# Nanobody design against a BLUF domain-containing protein from Jiella

Target sequence: MRHISYTSMANELTQDEFSGILAHARQANEERQICGAIAFDGRMITQILQGPATEVDELYLRIQSDRRHTGVVLQSRADIDASQFEGFGLTRMTPSDLFMIAMTIEERYGAGDSSAVPLFGRVS

Starting nanobody, numbered sequentially along the chain: QVQLVESGGGLVQPGGSLRLSCVDSRSNVIPLSRNWYRQAPGKERELVAALDLLDRATYADSVKGRFTISRDNAKNTVYLQMRDLKPEDTAVYYCNLRLGSYEPNNPWGQGTQVTVSS

Backbone model:
Amino acid sequence: MRHISYTSMANELTQDEFSGILAHARQANEERQICGAIAFDGRMITQILQGPATEVDELYLRIQSDRRHTGVVLQSRADIDASQFEGFGLTRMTPSDLFMIAMTIEERYGAGDSSAVPLFGRVS
Amino acid sequence: QVQLVESGGGLVQPGGSLRLSCVDSRSNVIPLSRNWYRQAPGKERELVAALDLLDRATYADSVKGRFTISRDNAKNTVYLQMRDLKPEDTAVYYCNLRLGSYEPNNPWGQGTQVTVSS
Repeated sequence: MRHISYTSMANELTQDEFSGILAHARQANEERQICGAIAFDGRMITQILQGPATEVDELYLRIQSDRRHTGVVLQSRADIDASQFEGFGLTRMTPSDLFMIAMTIEERYGAGDSSAVPLFGRVS
Repeated sequence: QVQLVESGGGLVQPGGSLRLSCVDSRSNVIPLSRNWYRQAPGKERELVAALDLLDRATYADSVKGRFTISRDNAKNTVYLQMRDLKPEDTAVYYCNLRLGSYEPNNPWGQGTQVTVSS
């Protein structure tokens, strides 16, 4: 299955709008067997998505074109044997915390040649 | 809302075993970690065991090798398996969720008493 994470900017997104996005995403992701988590701090979003590779990749294309946020950056991508999430849900973690979890998942559970690649955004 | 209920406490002799359970009956938020704390009479509450989102366990030095934390996601339950119990393990045991790094309102259970006495 596919693991991805991204971050984006949603400075103008209200709590009511975010709640509506979350409810819709939960239902749509469940129908496509997509699990994961989303964190929002009122300014930034980080999201983890895990599921069938074609479903996850298609969903990511729709996320990139969604006008409710900008500056979508893919932060991790790997193939994994199993999801670390039982469903899709909100977390009270910061976007940075969820990003670190996503990178840890890629490093520990990612299949293939993701050997020792430094975390994105390290001082370099 | 998250509501946590502990069970499995009781009276046990030194060297005995107990398994504590904590059921999260209404979880709709993914926690950063699931934790067991304990508080002995006249002492401050202390962390005993923690299980993070990726199932990595950490333990207080005083319980390493004797206690094991685990979970069953299908039952929304976290466990604390306690073996080789000692009188100093006597305390009220609480389960707790840490919802995020800066979250001030983390849910707690009401506690279950463990008494180790000969």

Every structure and binding outcome here comes from prediction, with nothing measured in the laboratory.

## CDR2 and the target's F85 and I101

The first mutant combines L53→H in CDR2 with Y102→F in CDR3. In the starting design, which is the initial incumbent, L53 packs against the target's F85 and I101, and Y102 against its T94. Computed binding goes down, and the mutant has no reliable pose. A polar histidine may suit those hydrophobic partners poorly, though the lost tyrosine hydroxyl could also matter.

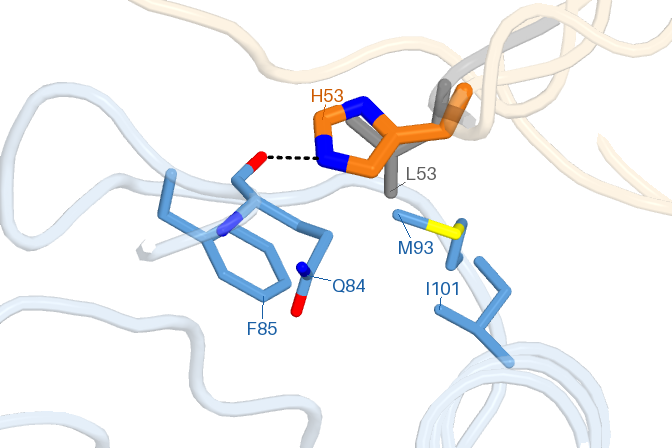
L53→H beside target Q84, F85, M93 and I101, with the old side chain gray, the new one orange and target residues blue. These views use one predicted model apiece and draw its polar contacts as dashes; the text goes by what most predictions agree on, which may be fewer bonds.

L53→F puts an aromatic ring in place of the same leucine, while E103→G removes a CDR3 side chain that only grazes the target's R92. The pair is predicted to be strongly deleterious. No dependable contacts emerge, but the ring may crowd the site, and glycine may loosen CDR3.

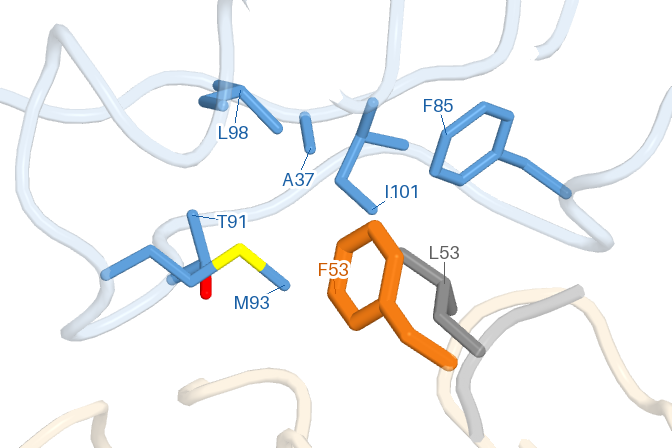
L53→F among target A37, F85, T91, M93, L98 and I101.

Next, L53→F comes with R56→W. The nanobody's R56, also in CDR2, lies against the target's R108 despite their shared positive charge. Computed binding falls, leaving the docking uncertain. Any relief from removing the repulsion seems to be outweighed by the cost of one or both bulky rings.

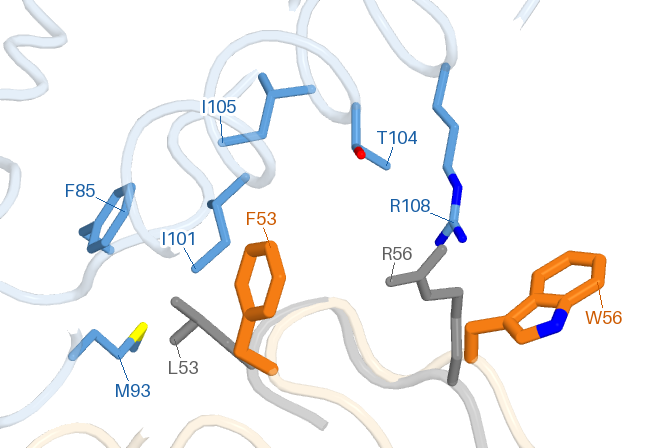
L53→F and R56→W with target F85, M93, I101, T104, I105 and R108.

## CDR1, CDR3 and the target's L90–M93 stretch

V29→L lengthens a CDR1 residue that brushes the target's L90, T91 and R92, and L99→I reshapes a CDR3 residue that packs on R92. The prediction is deleterious, with no trustworthy placement of the nanobody. Both mutations preserve hydrophobicity, so shape is the likelier problem, perhaps because isoleucine branches closer to the backbone than leucine.

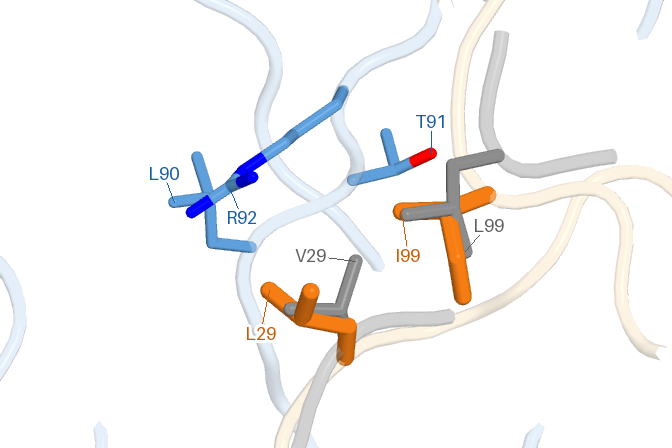
V29→L and L99→I near target L90, T91 and R92.

P31→I and L32→T alter neighboring CDR1 residues at the target's M93, which the proline skims and the leucine packs against. Computed binding drops sharply, and no clear pose remains. Losing proline may relax the loop, while the shorter, more polar threonine probably covers the methionine less well.

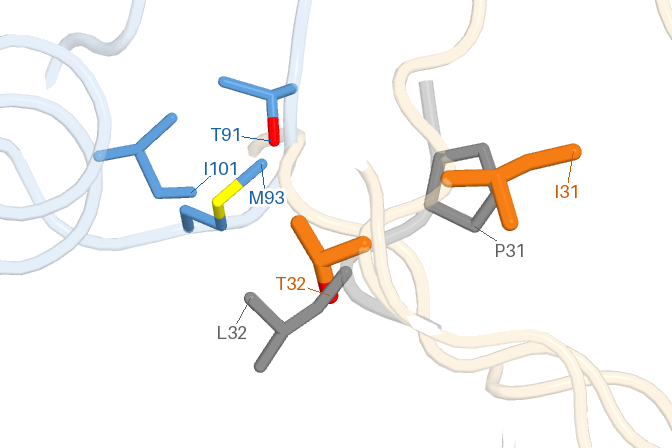
P31→I and L32→T laid onto the incumbent's pose, with target T91, M93 and I101.

I30→Q is paired with L99→Q. In CDR1, I30 packs on the target's strand residues A37 and G89, and makes backbone hydrogen bonds with its L90 and T91. L99 rests on the target's R92. This mutant is predicted to be highly deleterious, and its contacts cannot be assigned with confidence. Glutamine retains the backbone groups, so the likely cost is putting polar amides where hydrocarbon side chains packed.

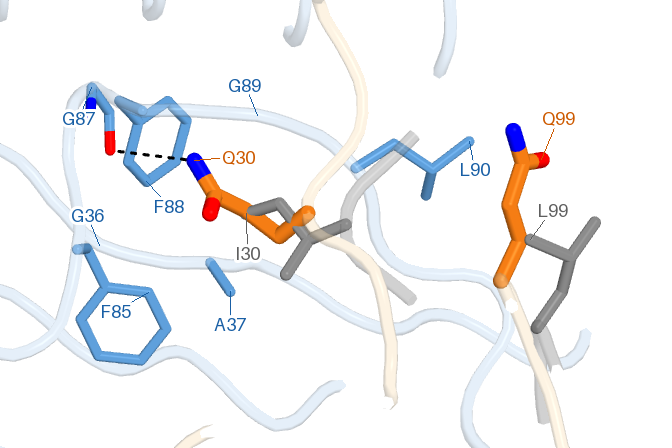
I30→Q and L99→Q, shown with target G36, A37, F85, G87, F88, G89 and L90.

## CDR2 in combination with other positions

L53→F returns with R56→N, changing the leucine on the target's F85 and I101 and the arginine beside its R108. Computed binding goes down, again without a settled pose. Since both a small and a large neutral residue at 56 accompany a loss, suspicion falls on the shared F53, although it is never tested alone.

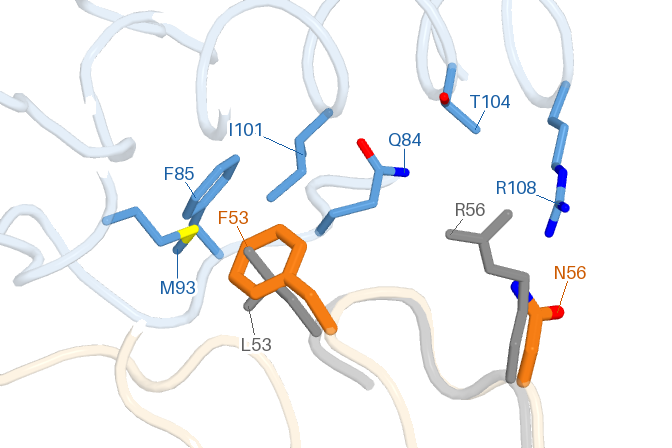
L53→F and R56→N with target Q84, F85, M93, I101, T104 and R108.

L53→M offers the target's F85 and I101 a flexible, unbranched chain. With it, S101→I replaces the CDR3 serine that hydrogen-bonds to the target's D97. The predicted effect is severely deleterious, and the docking is unresolved. Isoleucine has no hydroxyl to offer the aspartate, which plausibly adds to any cost of the methionine.

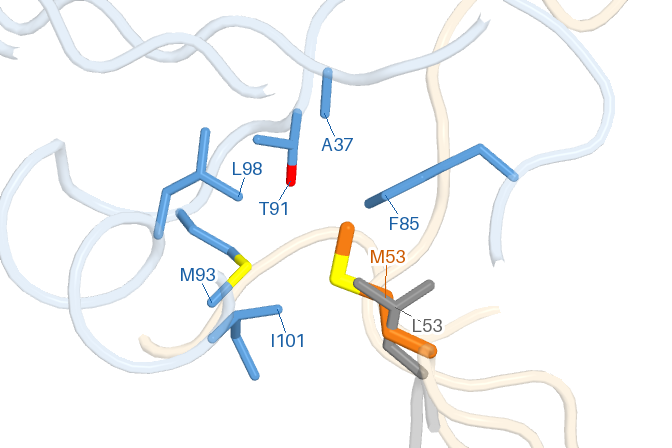
L53→M among target A37, F85, T91, M93, L98 and I101.

## The CDR1 edge and the target's R26 and R92

N28→R changes a CDR1 residue in faint contact with the target's R26 and L90, and L99→K changes the leucine on its R92. Computed binding goes down steeply, with no credible pose. Each mutation brings a positive charge near a target arginine, making repulsion a reasonable explanation.

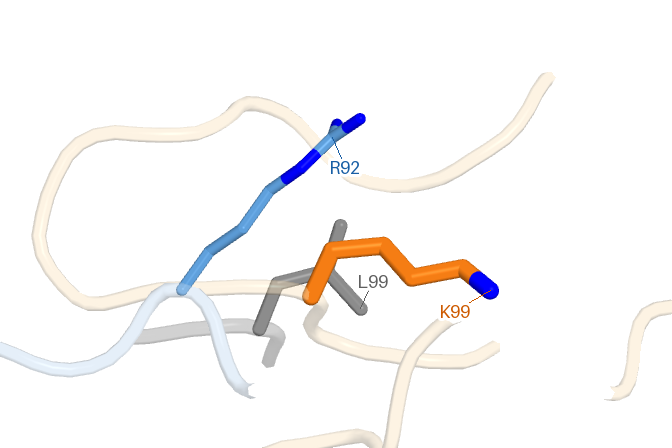
L99→K next to target R92.

V29→S shrinks the valine lying loosely along the target's L90–R92, while L53→M again replaces the leucine on its F85 and I101. The combination is predicted to be deleterious and gives no firm placement. Serine offers little packing surface, and methionine may fit less snugly than leucine. The loss is smaller than when M53 accompanies S101→I, consistent with a role for the nanobody's S101.

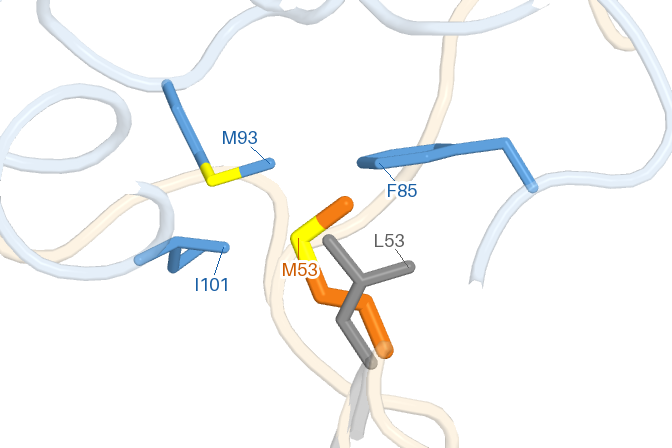
L53→M with target F85, M93 and I101.

N28→M and V29→F enlarge two adjacent CDR1 residues, both only lightly engaged, the first with the target's R26 and L90 and the second with its L90–R92. Computed binding goes up, and this mutant becomes the incumbent, carrying both mutations forward. M28 makes a backbone hydrogen bond to the target's R26, and F29 packs on its L90 and R92. The ring probably fills space that valine leaves open, lying against leucine and the long arginine side chain, but the two mutations' contributions cannot be separated.

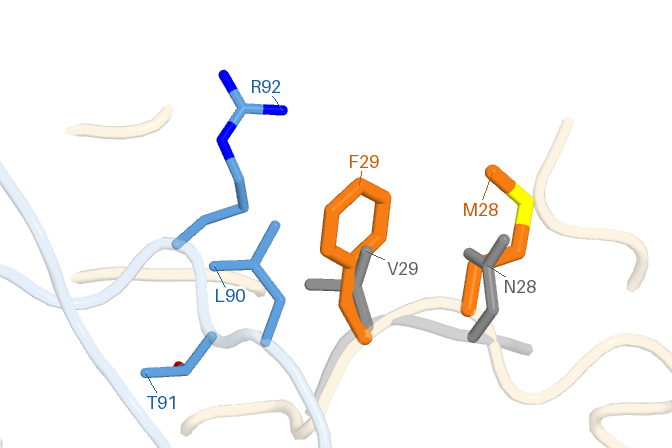
N28→M and V29→F, shown with target L90, T91 and R92.

## The target's D97–Y109 region and the L90–M93 stretch

On this new background, P31→G replaces the proline near the target's M93, and S101→E replaces the hydrogen-bond partner of its D97. Computed binding falls far below the incumbent's, and the pose becomes unreliable. Glutamate would face another negative charge, while glycine may leave CDR1 too flexible.

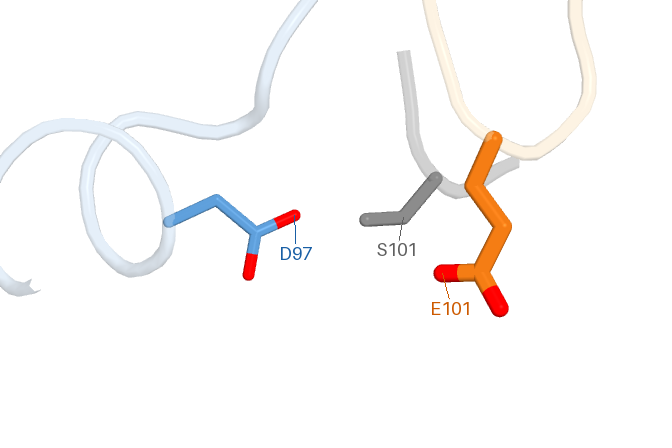
S101→E beside target D97.

L54→G and R56→S trim CDR2. In the incumbent, L54 packs on the target's Q84, T104 and I105 and has a backbone hydrogen bond to its Y109, while R56 still adjoins its R108. The mutant is predicted to be strongly deleterious. It yields no convincing complex, but stripping away the leucine's broad packing is a likely cause.

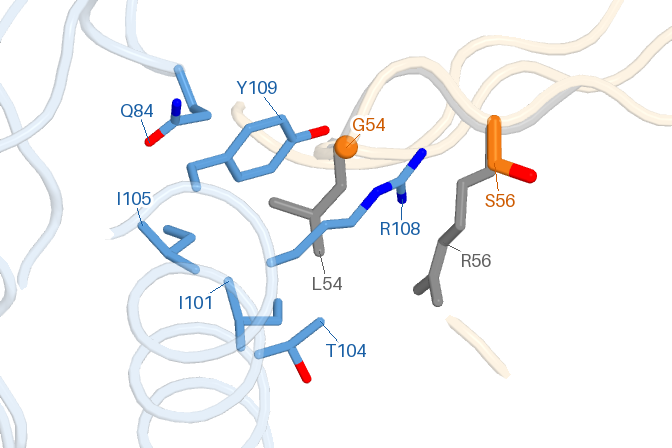
L54→G and R56→S laid onto the incumbent's pose, with target Q84, I101, T104, I105, R108 and Y109.

F29→Y adds a hydroxyl to the ring on the target's L90 and R92. Alongside it, I30→A shortens the residue that now packs on the target's A37, F85 and G89 and hydrogen-bonds through its backbone to L90 and T91. A large fall in computed binding follows, with no well-defined pose. Alanine probably leaves a gap under CDR1, though this pair alone cannot show which mutation is responsible.

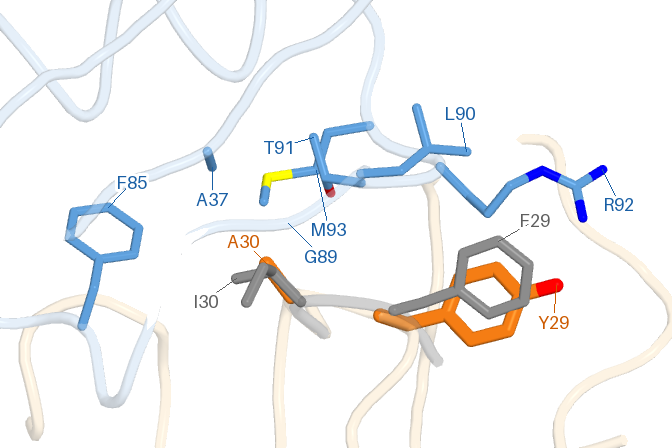
F29→Y and I30→A laid onto the incumbent's pose, with target A37, F85, G89, L90, T91, R92 and M93.

L54→E puts a charge in place of the leucine on the target's Q84, T104 and I105. G100→I adds bulk to a CDR3 glycine that just reaches the target's R92 and M93. Together they are predicted to be very deleterious, and the nanobody's position is left in doubt. Glutamate, like glycine, would give up hydrophobic packing at 54, and isoleucine may strain or crowd CDR3.

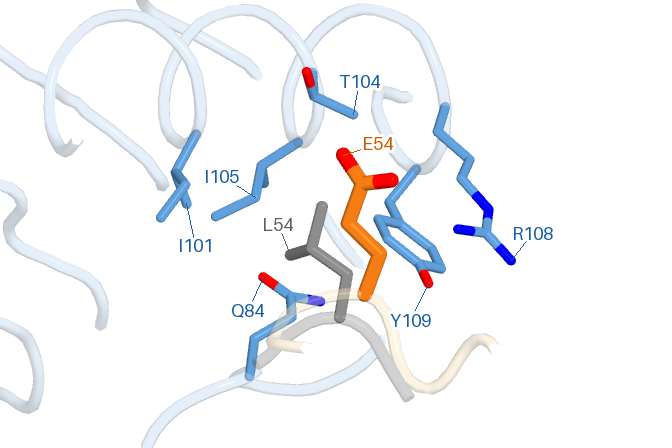
L54→E with target Q84, I101, T104, I105, R108 and Y109.

F29→Y is now combined with R56→H, changing the ring on the target's L90 and R92 and the arginine against its R108. The mutant is predicted to be beneficial and replaces the incumbent. Y29 packs on the target's T91 as well as L90 and R92, while H56 has no consistent target contact. Elsewhere, the nanobody's E103 gains packing on R92, and the backbone hydrogen bonds from I30 to target T91 and from L54 to target Y109 disappear.

Wider ring contact and relief of charge repulsion may both help, and neither is isolated. Since Y29 is accommodated here, I30→A looks like the main cause of the earlier loss with that tyrosine.

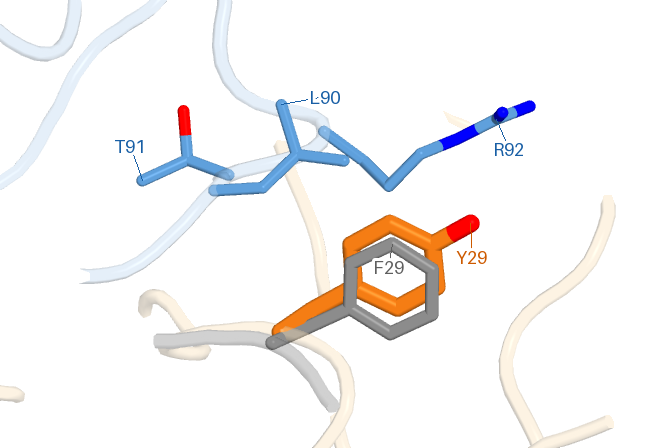
F29→Y against target L90, T91 and R92.

## The resulting complex

The best design overall carries N28→M, V29→Y and R56→H. Its computed binding is far above that of the starting design, and its predicted interface is moderately confident.

Final sequence: QVQLVESGGGLVQPGGSLRLSCVDSRSMYIPLSRNWYRQAPGKERELVAALDLLDHATYADSVKGRFTISRDNAKNTVYLQMRDLKPEDTAVYYCNLRLGSYEPNNPWGQGTQVTVSS

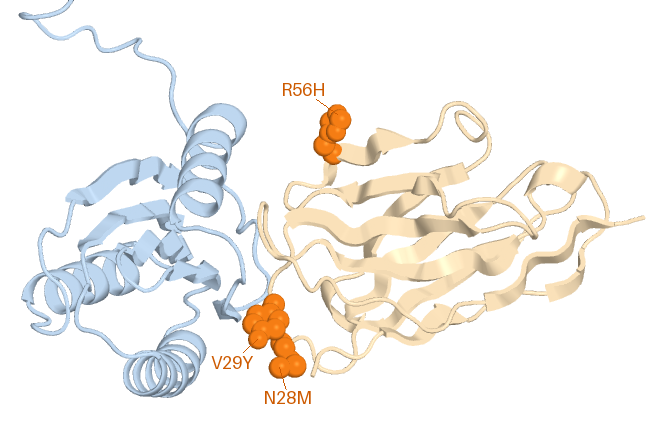
The whole final complex, with the target pale blue, the nanobody pale orange and side chains that differ from the start as orange spheres.

## What this target wants from a binder

The predictions favor close hydrophobic packing from CDR1 and CDR2. The nanobody's I30 covers target A37, F85 and G89 while pairing its backbone with L90, and L32 covers target M93. In CDR2, L53 meets target F85 and I101, and L54 meets Q84, T104 and I105. These side chains are best retained, since every mutant changing one has lower computed binding, though always alongside a second mutation.

Around the target's R92, the predictions favor an aromatic ring at nanobody position 29, leucine at 99, and E103, which forms a salt bridge with that arginine in the final model. The nanobody's S101 supplies a small hydrogen-bonding partner for target D97, and Y102 packs on target T94. Framework residue N73 packs against and hydrogen-bonds to target E86, but its importance is untested. M28 and H56 are compatible with higher computed binding, although neither is a main contact in the final complex.

The predictions argue against positive charges near the target's R26, R92 and R108, a negative charge facing its D97, and polar or undersized residues at the hydrophobic anchors. Replacing the nanobody's P31 or G100, which may set loop shape, also looks risky. The predicted gains come from mutants that build out the loose CDR1 edge, in one case also removing a like charge, while keeping the anchor side chains intact.